Researcher: The target is a cyclophilin-like domain-containing protein from Dialister: MKKKWIALAALAASFALLTGCGSDTASAKSASAASAAVSAAPAKSQNKSGESAVKKSEERIIRITSGSHVIHAKLYDNAAARALWDKMPVTYSMQNLYNREMCFRMGAGSLPTKEAKDTGYKVGDISYWPPMGSLVILYSQNGEVFEQQPIGHTDDDISFFANMGTTPIIFEKSEV

The starting design is a 72-residue minibinder: PSFEDQVQDATSIFEELVMRAIFKFKLNLKLDDNAGNPAVLGSFIRILMDDLADAVEDFEQRMEQAIRDLLQ

Backbone model:
Amino acid sequence: MKKKWIALAALAASFALLTGCGSDTASAKSASAASAAVSAAPAKSQNKSGESAVKKSEERIIRITSGSHVIHAKLYDNAAARALWDKMPVTYSMQNLYNREMCFRMGAGSLPTKEAKDTGYKVGDISYWPPMGSLVILYSQNGEVFEQQPIGHTDDDISFFANMGTTPIIFEKSEV
Amino acid sequence: PSFEDQVQDATSIFEELVMRAIFKFKLNLKLDDNAGNPAVLGSFIRILMDDLADAVEDFEQRMEQAIRDLLQ
């Protein structure tokens, strides 16, 4: 195990020799990409109120249950969110990754990705990462930009996820 | 959970972390007009290597825990 780390360190050393001091540039560029992602709040966007269903029909609200914690989220009006809604109720064993998200690999191709784009995120965002087909609940902001198909958003306090290991999370329709 | 379940979880997480690192590297190249600059490319490679090292450390920690639970 330590030998693998040494090999990775040797690669990093070669990398530094080839590039000089490029890490500051990458950090700045990553920050810029995060800034560009600010405009990528597609969920709040416009689709929902522009041509969406009649106003009398309520938005799809779901209940998310993790142990004793119960929160509610609004799903966006898109094919991916509808596809997830149609599967509910579901229970996913979600993993805590990056100190920022609960993650379950549904699998690539499990949800439509027509609205997927490279963007930052807000705490409370629920999205689907197309490459591995991972459903994520983003409970902490780390500034990263990544490919996200918007699914929904919660305004409820979800900071309790930070202290969890892998845990079963129940997703269910709330309107009934 | 069984030892086999913990190993499968650790493996699944490792795969996720490695793929996230690779796609982050690809995105950095896509978003930076100066990615052809050796210094800029080098910094992206350093980020990738750091992310991969973190993935390996995470896997090691989860495997150690699984082994400790097995030996209890």

How does it sit?

Modeller: Its first helix lies along the target. At the centre, binder E16 forms a salt bridge with target R105, and binder R20 another with target E101. Binder I13, L17, M19, F23 and L27 supply hydrophobic packing. Every structure and outcome here is computed, and none comes from a binding measurement.

Researcher: What do M19→I and L31→Y do to the binder?

Modeller: Predicted affinity is far lower. M19 rests against target M132, while L31 has no lasting contact. Branched isoleucine may fit less well than flexible methionine, but the mutant cannot be placed reliably, and neither change is isolated.

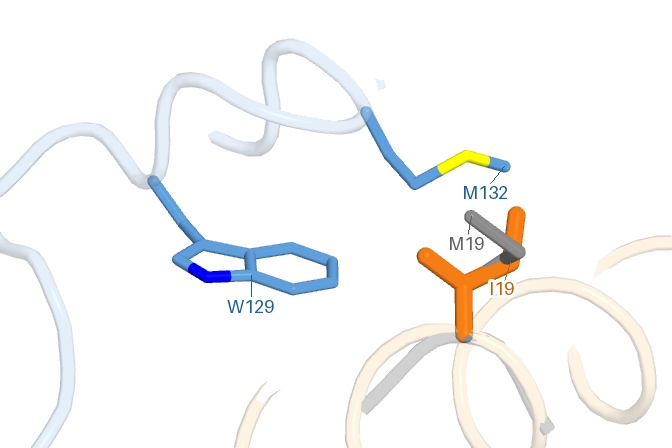
M19→I near target W129 and M132, with the old side chain gray, the new one orange and target residues blue. The close-ups each come from a single predicted structure, whose polar contacts are dashed; the text follows the consensus of the predictions, so the two can differ.

Researcher: And E16→Q with I47→V?

Modeller: Computed binding goes down sharply, leaving no dependable pose. E16 pairs with target R105, hydrogen-bonds to target S134 and lies against target L97, C103 and W129. Glutamine keeps the size but loses the charge, a plausible cause since I47 makes no regular target contact.

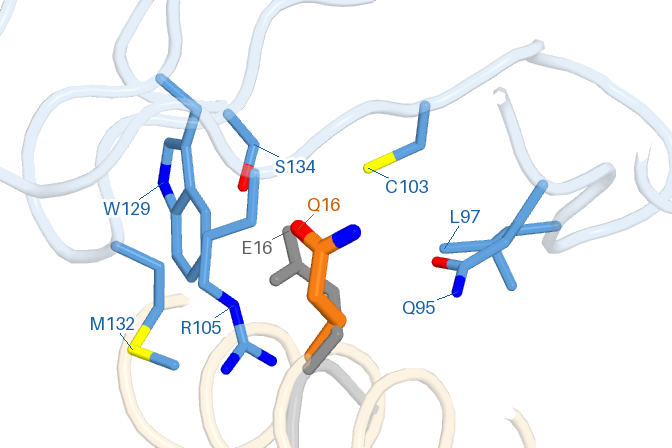
E16→Q among target L97, C103, R105, W129 and S134.

Researcher: What about E16→P with F23→Y?

Modeller: That is a much poorer predicted binder, with uncertain placement. Proline removes the carboxylate and tends to break helices. Tyrosine adds a hydroxyl to the ring that meets target W129 and P131. Either could contribute.

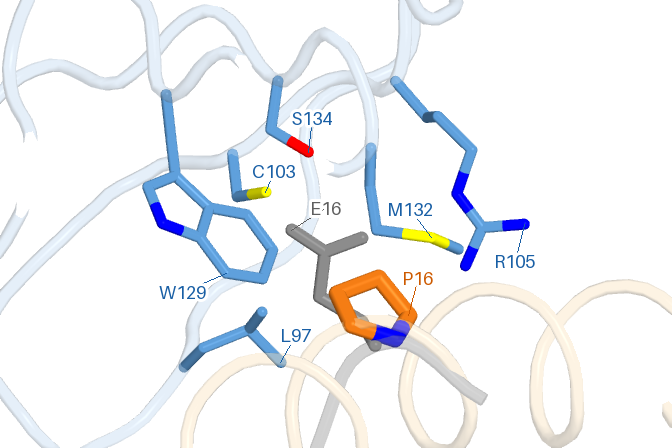
E16→P beside target R105, W129 and S134.

Researcher: How does E15→T with F44→V fare?

Modeller: Predicted affinity is lower. E15's salt bridge to target R105 gives way to a threonine that only grazes target R105 and M132. Position 44 stays off the interface. The binder shifts and its K24 gains a salt bridge to target E144, apparently too little compensation.

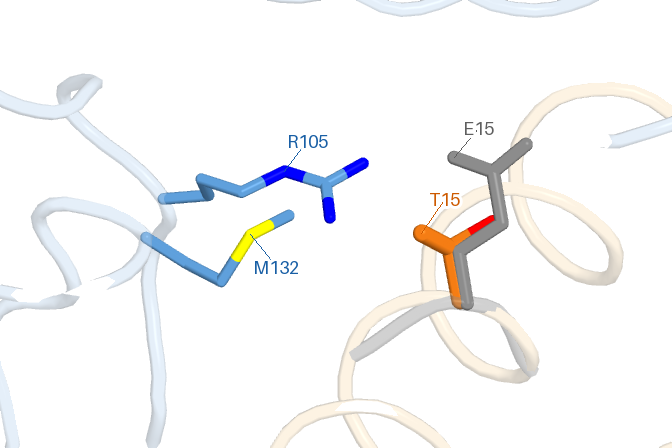
E15→T next to target R105 and M132.

Researcher: And L29→I with D33→P?

Modeller: Computed binding goes up, and this mutant replaces the start as the incumbent. Neither position holds a target contact before or after, though the pose shifts. Proline might stiffen the loop after the first helix, but the contacts do not explain the gain.

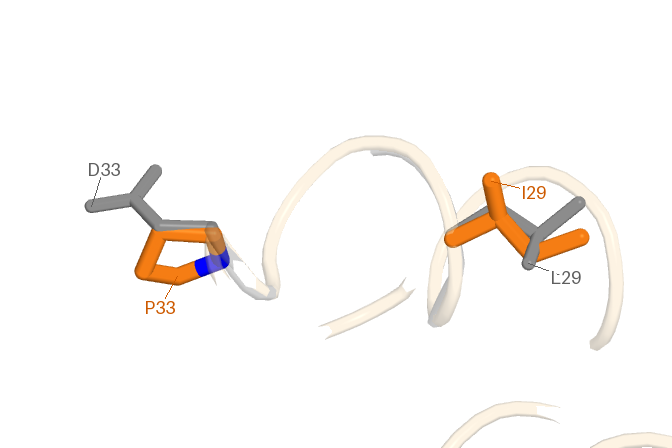
L29→I and D33→P, with no target residue close enough to draw.

Researcher: What happens with D9→L and E57→Q on that background?

Modeller: Predicted affinity is far lower, and no clear pose emerges. In the incumbent, D9 hydrogen-bonds to target Q95, which a leucine side chain cannot do. E57, on the second helix, only brushes target K4, so position 9 seems the likelier cause.

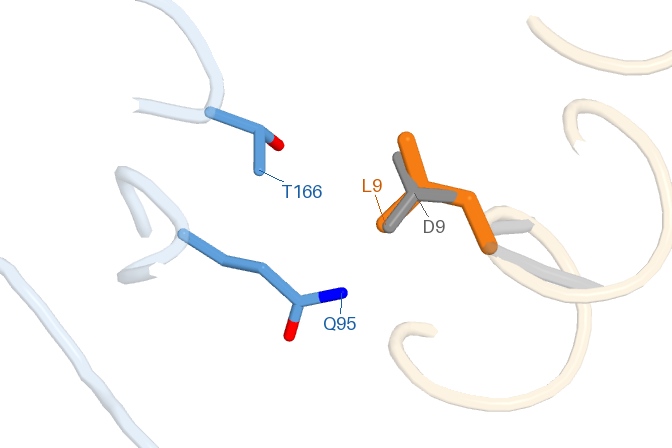
D9→L near target Q95 and T166.

Researcher: And R20→E with E57→R?

Modeller: This is a much poorer predicted binder, without a trustworthy pose. R20 lies against target Y98 and W129 and pairs with target E101, despite the like charge of target R100 nearby. Glutamate would probably repel that acidic partner, although the charge reversal at 57 may also matter.

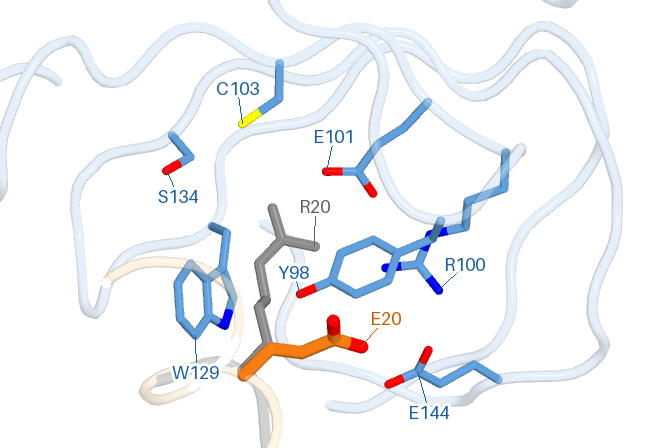
R20→E among target Y98, R100, E101 and W129.

Researcher: What comes of L27→H with D54→Y?

Modeller: Computed binding goes down. L27 nestles against target D118, V145 and F146. The mutant sits differently, with H27 against target E147 and Y54 making a new contact with target Y98. The more polar histidine may suit the old patch less well, or tyrosine may favor the other arrangement.

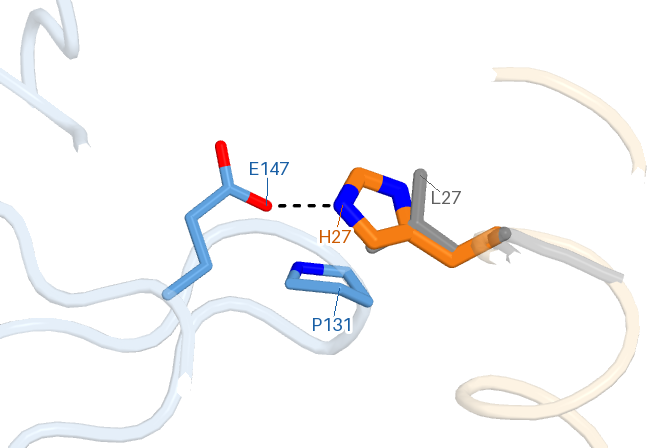
L27→H with target P131 and E147.

Researcher: And L27→Q with V56→L?

Modeller: Predicted affinity is much lower, and the placement is unresolved. V56 has no persistent target contact in the incumbent. Both polar replacements of L27 accompany losses, suggesting that target V145 and F146 prefer a hydrophobic neighbour, though neither replacement comes alone.

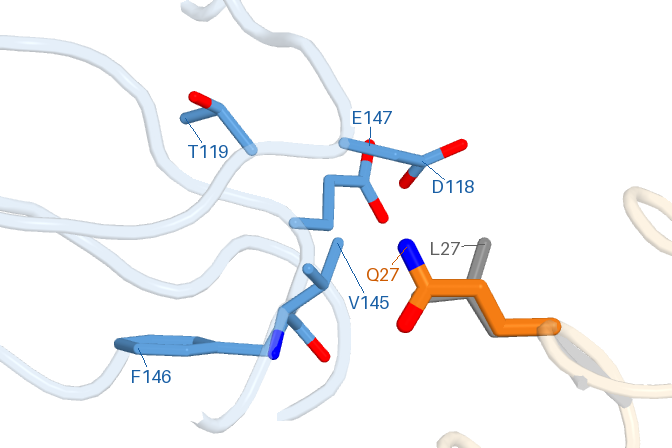
L27→Q near target D118, V145 and F146.

Researcher: What does D9→Y do alone?

Modeller: Computed binding goes down steeply, with no reliable pose. This ties a loss directly to position 9. As with leucine, a larger, uncharged side chain probably cannot reproduce aspartate's hydrogen bond to target Q95.

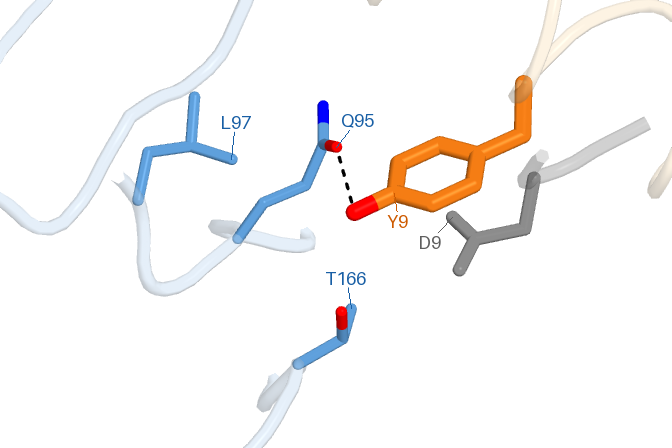
D9→Y beside target Q95, L97 and T166.

Researcher: And R20→K?

Modeller: It makes a far poorer predicted binder. Lysine still touches target W129 and stays near target R100, but loses the packing with target Y98 and the bridge to target E101. The shifted pose also brings binder E16 near that glutamate. Positive charge alone appears insufficient; arginine's reach and flat guanidinium group probably matter.

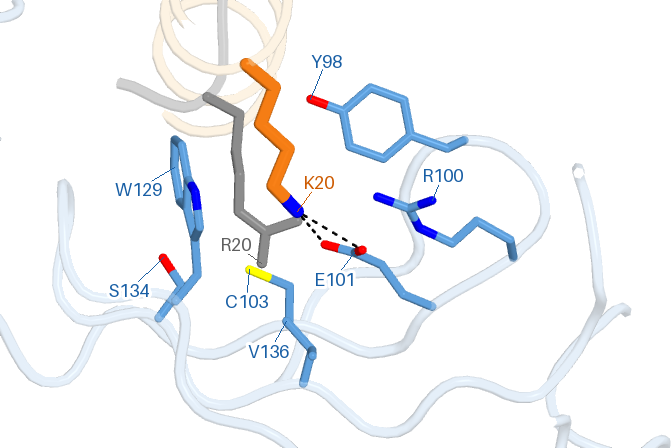
R20→K among target Y98, R100, E101 and W129.

Researcher: How about F23→R with M49→Y?

Modeller: Predicted affinity is far lower. In a shifted pose, R23 retains phenylalanine's contacts with target W129 and P131 and adds a salt bridge to target E147. Y49 loses methionine's packing against target W5 and L8. The cost could lie there or in giving up the ring at 23.

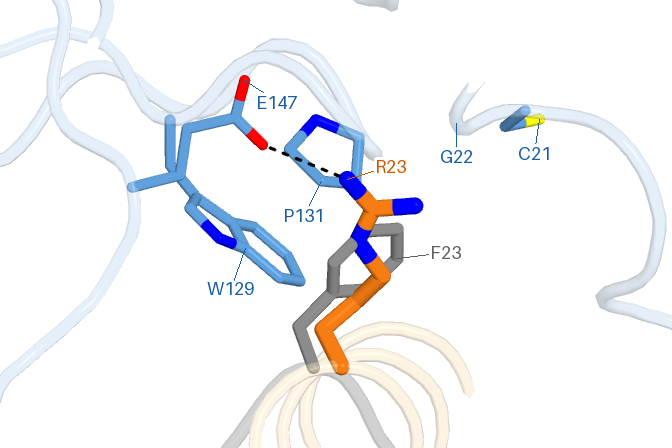
F23→R near target W129, P131 and E147.

Researcher: And E16→D with L52→N?

Modeller: Computed binding goes down a long way, and the binder sits differently. D16 touches and hydrogen-bonds to target Y98 instead of glutamate's partners, perhaps because it is too short to span target R105 and S134. N52 also loses leucine's contact with target L8, so both changes may contribute.

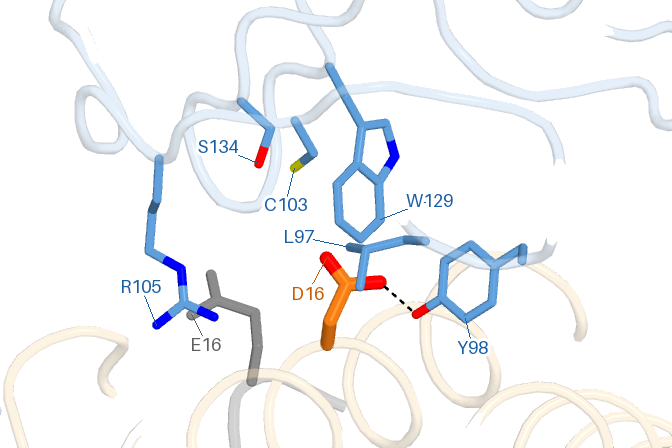
E16→D with target Y98, R105 and S134.

Researcher: What does K26→L do?

Modeller: It gives a better predicted binder, which becomes the incumbent. Neither residue at this first-helix position keeps a target contact, but the pose adjusts and binder D9 now rests against target T166. The benefit is presumably indirect.

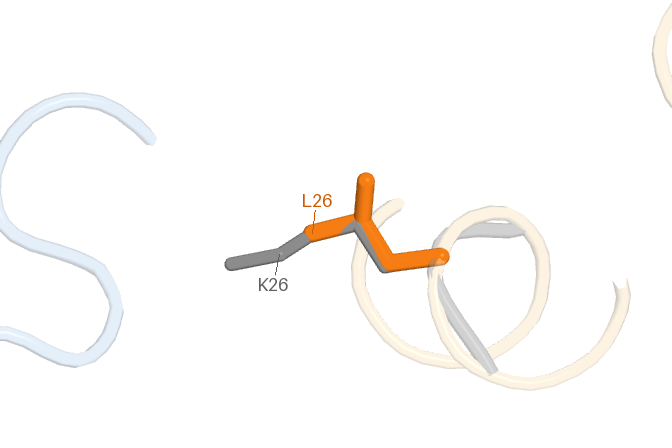
K26→L, with no target residue near enough to show.

Researcher: And E15→I with M49→L?

Modeller: Predicted affinity is higher, and both changes are kept. I15 gives up the salt bridge, only skimming target R105 and M132. L49 meets target L8, whereas M49 has no stable contact in the incumbent. As the pose shifts, binder S12 gains a hydrogen bond to target R105 and binder V56 reaches target I6. Threonine loses the same bridge in a poorer mutant, so removing it is unlikely to explain the gain; second-helix packing may help.

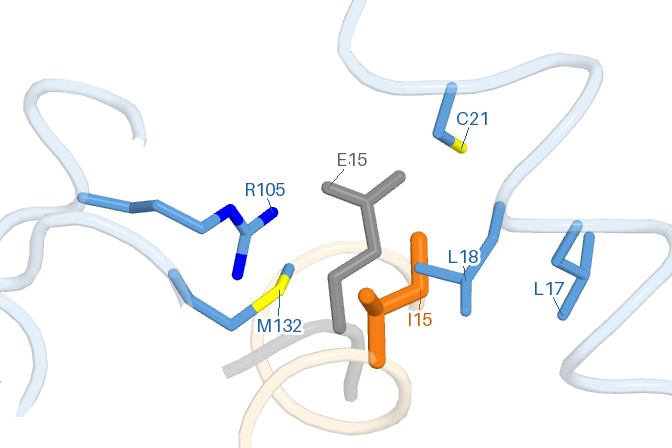
E15→I near target L17, L18, C21, R105 and M132.

Researcher: Which design ranks highest overall?

Modeller: The one carrying E15→I, K26→L, L29→I, D33→P and M49→L, with a confidently modelled interface and far higher predicted affinity than the start: PSFEDQVQDATSIFIELVMRAIFKFLLNIKLDPNAGNPAVLGSFIRILLDDLADAVEDFEQRMEQAIRDLLQ

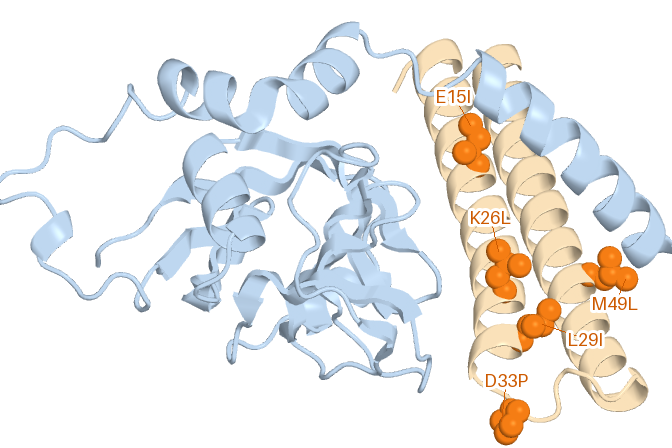
The final complex, with the target pale blue, the binder pale orange and side chains that differ from the start as orange spheres.

Researcher: What does this target want from a binder?

Modeller: The predictions favor a helix with three well-matched polar side chains: aspartate at 9 for target Q95 and T166, glutamate at 16 for target R105 and S134, and arginine at 20 for target E101, Y98 and W129. Binder S12 and K30 add polar links to target R105 and D118, respectively.

Around these, they favor hydrophobic residues at binder 13, 17, 19, 23 and 27, with aliphatic ones at 49, 52 and 56 facing target L8, L11 and I6. The salt bridge from binder 15 appears dispensable. They argue against tyrosine at 9 and even lysine at 20 and, less certainly because those changes come in pairs, against altering E16's charge or length or making 23, 27 or 52 more polar.